# Side-chain swaps in a minibinder against a Leifsonia monooxygenase

The target was an antibiotic biosynthesis monooxygenase from Leifsonia sp. LS1, possibly a single domain of it.

Target sequence: MTMSTTLIATFTARAGEGATVARLIATYADVVRSEPGNERFEPFTDAEDDHRFVVVESYRDDDAFAAHLEARANADFNTELLHHIVEPASVLQFLHPAGA

The site combined a helical face bearing acidic D62, D63 and E70 and hydrophobic F65 and L69, a strand running from S90 to F94, and H96 in the following loop. The 72-residue binder met it mainly with helices 2 and 3.

Starting binder: EESEEEIREEIKEYLRELEREAEDESEINIAIQMAQIFRQVRASEPNSYDLLKRLLRIAKRILRRFKRRKKR

In silico complex, binder last:
Amino acid sequence: MTMSTTLIATFTARAGEGATVARLIATYADVVRSEPGNERFEPFTDAEDDHRFVVVESYRDDDAFAAHLEARANADFNTELLHHIVEPASVLQFLHPAGA
Amino acid sequence: EESEEEIREEIKEYLRELEREAEDESEINIAIQMAQIFRQVRASEPNSYDLLKRLLRIAKRILRRFKRRKKR
Repeated sequence: MTMSTTLIATFTARAGEGATVARLIATYADVVRSEPGNERFEPFTDAEDDHRFVVVESYRDDDAFAAHLEARANADFNTELLHHIVEPASVLQFLHPAGA
Repeated sequence: EESEEEIREEIKEYLRELEREAEDESEINIAIQMAQIFRQVRASEPNSYDLLKRLLRIAKRILRRFKRRKKR
């Protein structure tokens, strides 16, 4: 049985860098959505704080997520992102469908 | 059935192997990301056991890809 991989990534832009992070994630989202196994890549900001980002991601299965992690674009994006956020890395929360 | 601690130790072993096998900047970044993801899985969180099992599976797949590239 194939289980989708669904997660939320959160990170906070450094003071004054909200627009920079927004541009980085928007450009990267187009690349991720073109991946064969990506099902969802939707960036948002907190409604009251445009420096707090939440990305909703879903991949067909664990192989698809592994392929995403192995992609050059993923490495390049994360290397650049870390220069502009307050966290040492984006914070991930893996999810299961509600209502088991 | 493996305990959460046993799974964590197994993941640590695979992460060390990823670091040893990585050869170019892309592979090094992948190994770093896997280690970061693992450090974010805290004990006593809901779903931590299932998440760790998924991470172990992913780490094994990535390691196989690193080793296949090295074969002549």

All structures and outcomes here were computed, and none was checked by experiment.

## Trial 1: D50N/R61Y

In binder helix 3, D50 hydrogen-bonded to target H96 and R61 formed a salt bridge with target D63. In the model, these swaps appeared to weaken binding. No reliable pose emerged, perhaps because two charged contacts were neutralized at once. The starting design was kept.

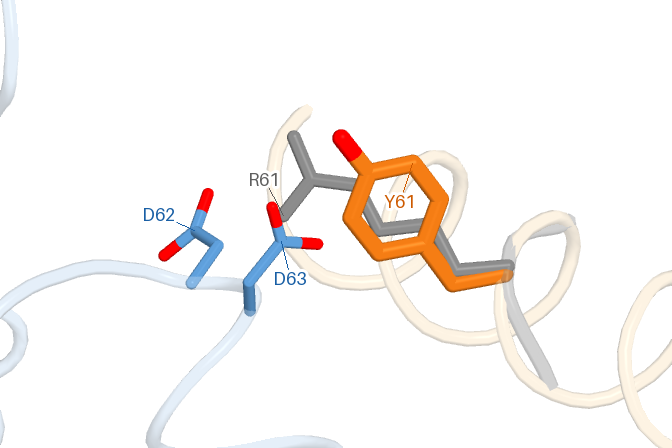
R61Y, laid onto the earlier pose near target D62 and D63, with the old side chain gray, the new one orange and target residues blue. The close-ups each come from a single predicted structure, whose polar contacts are dashed; some don't hold up in repeat predictions, and the text doesn't count them.

## Trial 2: D50E/L51N

Binder D50 bonded to target H96, while its neighbor L51 rested on target F94. Relative to the starting design, the pair made an equivalent predicted binder and was dropped. E50 only grazed H96, but N51 hydrogen-bonded to it, possibly offsetting the loss.

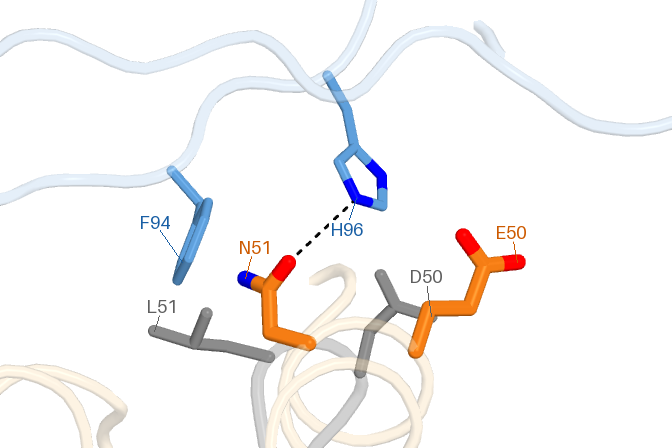
L51N and D50E beside target F94 and H96.

## Trial 3: I37A/R54I

I37, in binder helix 2, lay against target L69 and L92. R54, in helix 3, hydrogen-bonded to target T5 and the S4 backbone and paired with target D62. The swaps produced a predicted gain in binding, giving the best design so far.

I54 only brushed T5 and D62, but binder A37 and L55 now packed on target F94, and binder Q33 bonded to target S90. Smaller side chains may have let the helices settle against the strand, though neither swap was tested alone.

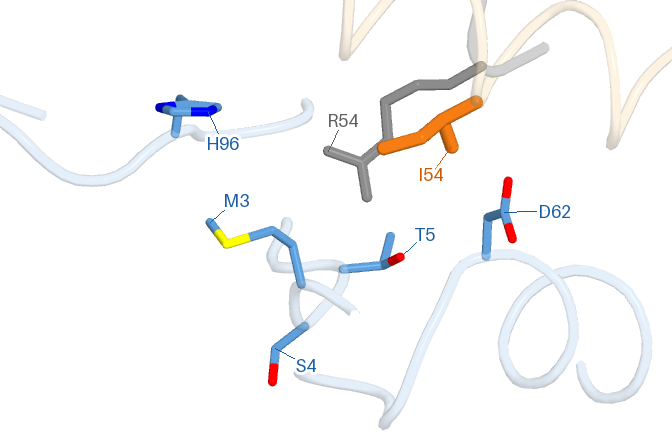
R54I near target S4, T5 and D62.

## Trial 4: S26A/I58T

Binder S26, in helix 2, touched target A75, and I58, in helix 3, sat against target F65 and F94. The modelled swaps left the binder worse at binding and were discarded. The pose became uncertain. Threonine's hydroxyl probably suited the two aromatic rings poorly, although S26A may have contributed.

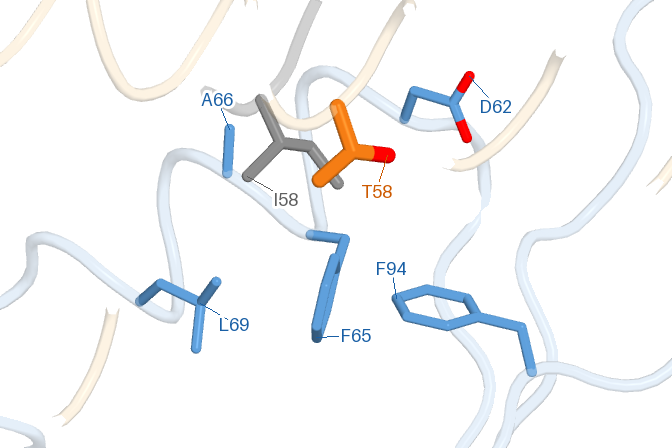
I58T among target F65, L69 and F94.

## Trial 5: I32V/I58V

I32, in binder helix 2, contacted target A89, and I58 contacted target F65 and F94. Against the best design so far, the variant was predicted to bind about equally and was not kept. V32 still reached A89, while V58 packed on target D62 and F65. Valine, shaped like threonine but nonpolar, apparently preserved enough packing.

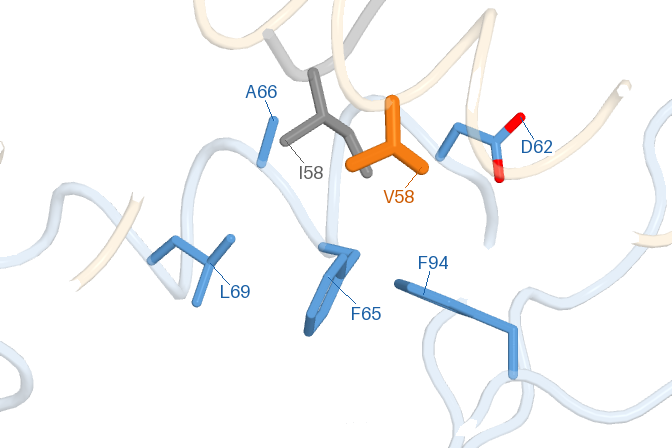
I58V near target D62, F65 and F94.

## Trial 6: S48R/I62L

In binder helix 3, S48 had no lasting target contact and I62 only skimmed target L69 and E70. The swaps brought a computed gain in binding and were carried forward. R48 made no steady contact either, whereas L62 packed on target A66, L69 and E70. Leucine's different branching may have fitted this helix better, but an indirect effect of R48 remained possible.

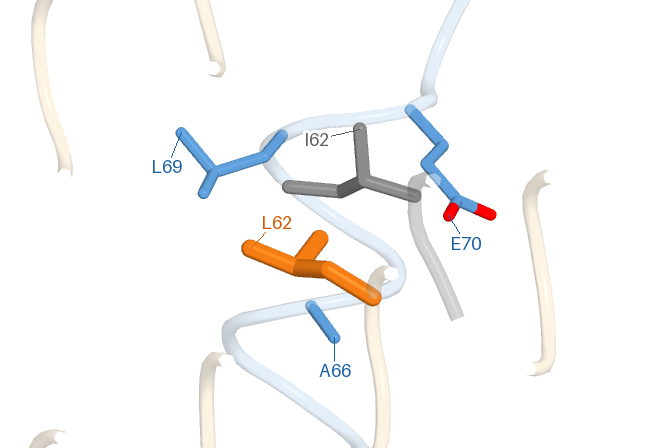
I62L against target A66, L69 and E70.

## Trial 7: I30V/L62Y

I30, in binder helix 2, shared target L69 with binder L62, which also touched target A66 and E70. In the model, the pair appeared to make binding far worse and was rejected. No dependable pose was found. Tyrosine may have crowded the target helix while valine withdrew packing from it.

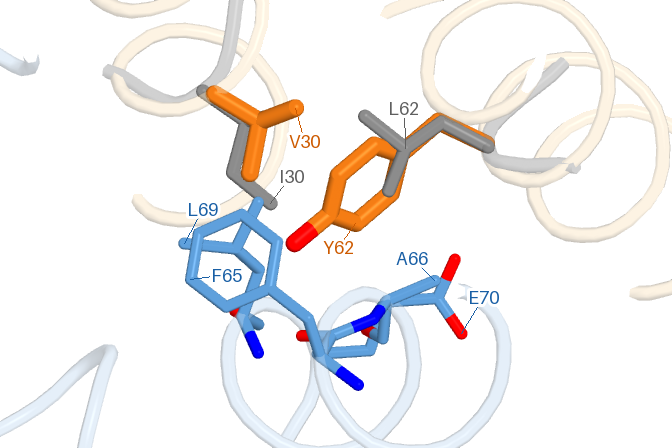
L62Y and I30V, laid onto the earlier pose near target A66, L69 and E70.

## Trial 8: Q40R/R65K

Q40, in binder helix 2, lightly touched target V91 and L92. R65, in helix 3, formed salt bridges with target D63 and E70 and lay against A67. The variant was a predicted match for the best design so far, which stayed. R40 packed on target V91 and Q93 and hydrogen-bonded to Q93, while K65 held only E70. The changes may have cancelled.

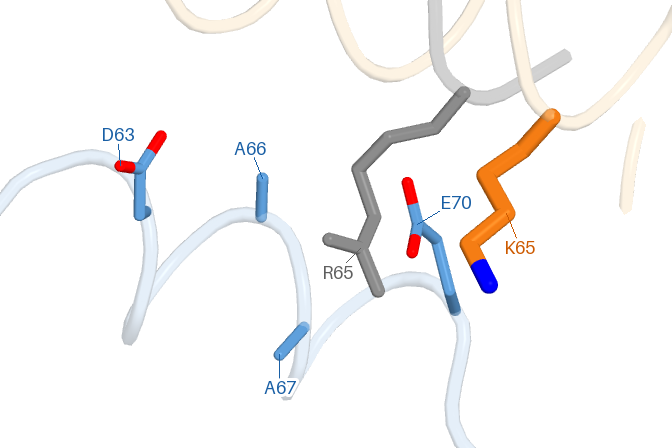
R65K near target D63, A67 and E70.

## Trial 9: I30V/Q33V

Binder I30 rested on target L69, and Q33, also in helix 2, bonded to target S90 and packed on L92. The swaps caused a predicted loss in binding and were dropped. V30 scarcely reached L69, and V33 kept L92 but lost the hydrogen bond. Either shortfall could have mattered.

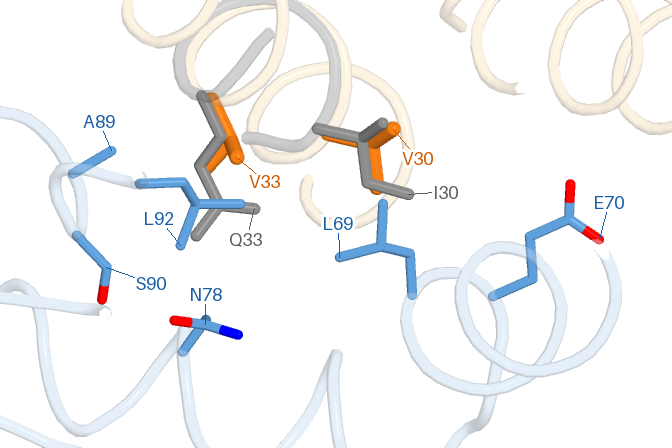
Q33V and I30V near target L69, S90 and L92.

## Trial 10: Q33N/R69Y

Binder Q33 engaged target S90 and L92, while binder R69, late in helix 3, just grazed target E70. Modelled binding appeared far worse, and the pair was discarded. No pose was convincing. Asparagine, one carbon shorter than glutamine, may have fallen short of S90, and R69Y also removed a positive charge near the acidic face.

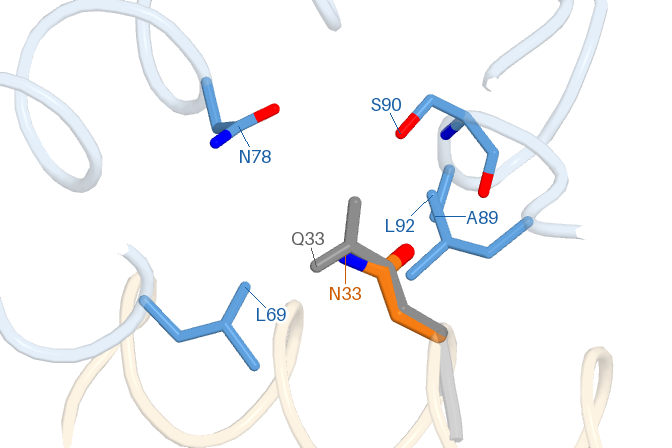
Q33N near target S90 and L92.

## Trial 11: Q33N/L62P

Binder Q33 held the target strand, and L62 covered target A66, L69 and E70. These swaps made a far poorer predicted binder and were not kept. The pose was again unreliable. Proline likely distorted helix 3, compounding any cost of the shorter amide.

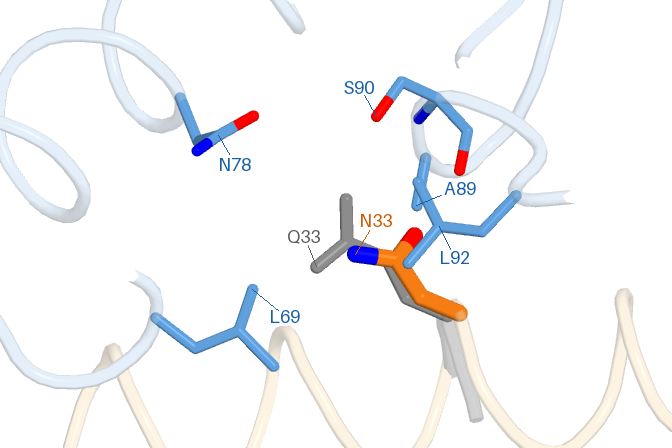
Q33N, laid onto the earlier pose near target S90 and L92.

## Trial 12: D50N/R65K

Binder D50 now rested on target H96, and R65 bridged target D63 and E70. Introduced into the best design so far, the swaps lowered predicted binding and were dropped. N50 still touched H96, and K65 paired only with E70. The lost D63 bridge, this time without new contacts from R40, was a possible cause, as was neutralizing D50.

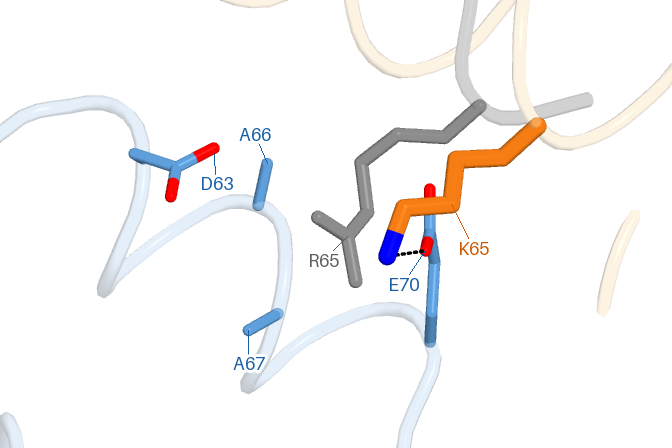
R65K beside target D63 and E70.

## Trial 13: Q36A/R65K

Q36, in binder helix 2, lay on target V91, and R65 spanned target D63 and E70. In the model, the pair appeared to weaken binding and was set aside. A36 had no steady contact, and K65 touched E70 without a salt bridge, so the interface had probably thinned on both helices.

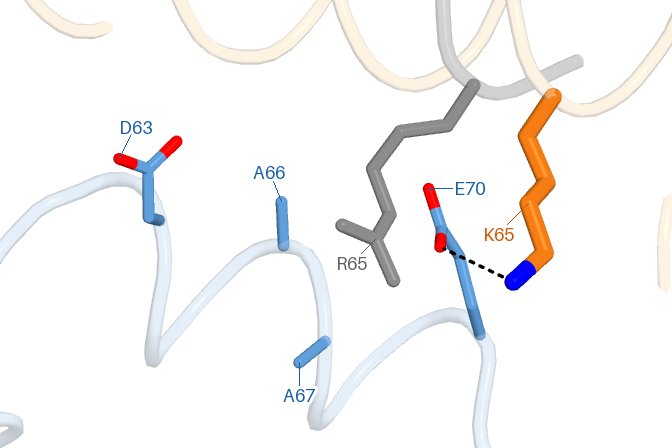
R65K near target D63, A67 and E70.

## Trial 14: R57N/R65F

In binder helix 3, R57 formed a salt bridge with target D62, and R65 with target D63 and E70. The swaps made a far better predicted binder, which became the best design so far.

N57 hydrogen-bonded to both D62 and D63, binder F65 packed on E70, and binder Q40 gained a bond to the target L92 backbone. A compact amide and a flat ring may have fitted more snugly than two flexible arginines, though their separate effects were unknown.

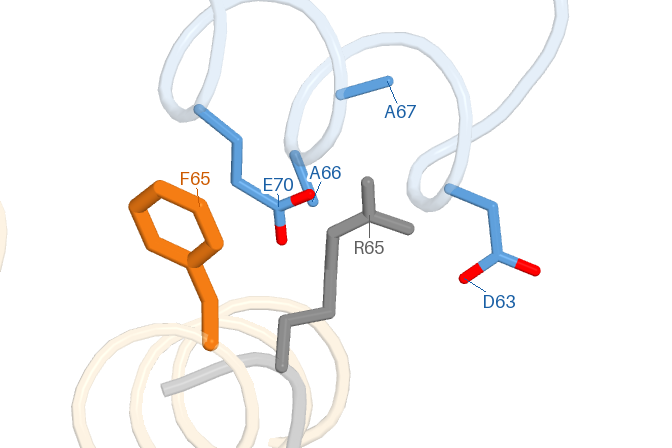
R65F near target D63, A67 and E70.

## Trial 15: L51D/R61Y

Binder L51 packed on target F94 and L95. R61 formed salt bridges with target D63 and E70, bonded to the D63 backbone and touched A66. The swaps produced a large predicted loss in binding and were rejected. No trustworthy pose remained, plausibly because aspartate put charge against a hydrophobic patch while tyrosine removed the salt bridges.

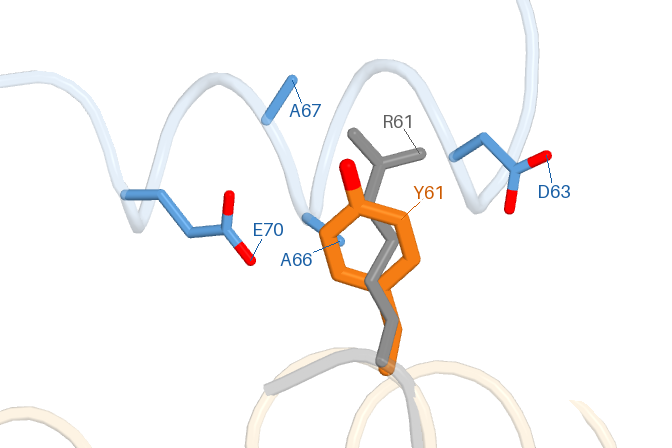
R61Y near target D63, A66 and E70.

## Trial 16: N57R/R61Y

Binder N57 bonded to target D62 and D63, and R61 bridged target D63 and E70. Modelled binding appeared far worse, so neither swap was kept. R57 merely packed on D62, Y61 touched only target A66, and binder D50 lost its bond to target H96. Dismantling this polar network probably loosened helix 3.

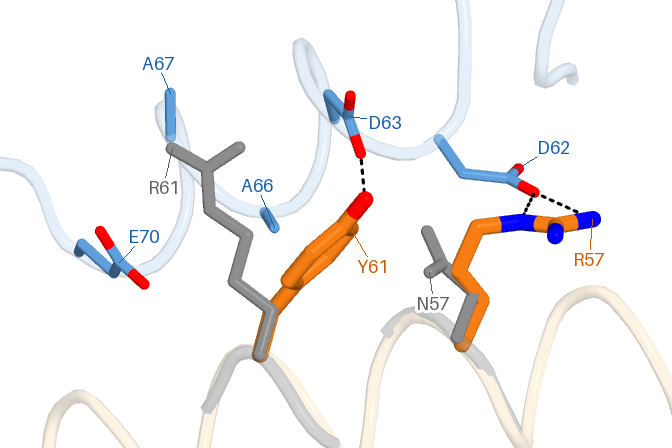
R61Y and N57R near target D62, D63, A66 and E70.

## The resulting design

The best design overall came from trial 14 and carried I37A/S48R/R54I/R57N/I62L/R65F. It was predicted to bind far better than the start, with a confidently modelled interface.

Final binder: EESEEEIREEIKEYLRELEREAEDESEINIAIQMAQAFRQVRASEPNRYDLLKILLNIAKRLLRFFKRRKKR

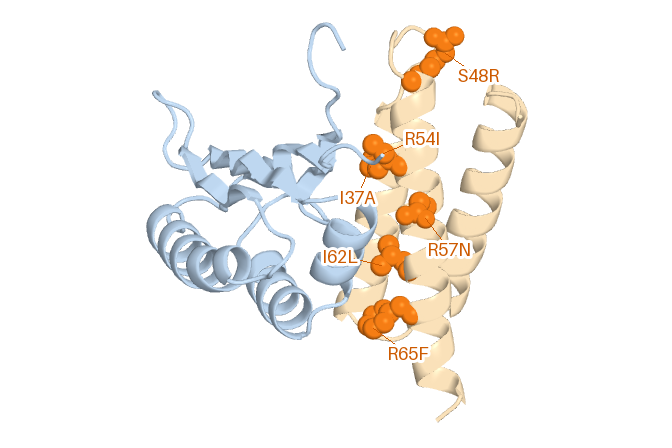
The final complex, with the target pale blue, the binder pale orange and side chains that differ from the start as orange spheres.

## What the target wants

The predictions favored a nonpolar cluster around target F94, built from binder A37, L51, I54, L55 and I58, with binder I30 and L62 covering target L69. Valine at binder 32 and 58 was tolerated. Along the target strand, they favored long polar side chains, with binder Q33 reaching S90 and Q40 the L92 backbone. Binder N47 and D50 held target H96.

On the acidic face, fit seemed to count for more than total positive charge. The favored arrangement was a short amide at binder 57, arginine at 61 bridging target D63 and E70, and an aromatic ring at 65.

Since swaps came in pairs, the warnings were tentative. The predictions disfavored designs with tyrosine at binder 61, tyrosine or proline at 62, shorter side chains at 30, 33 or 36, asparagine at 50, aspartate at 51 or threonine at 58.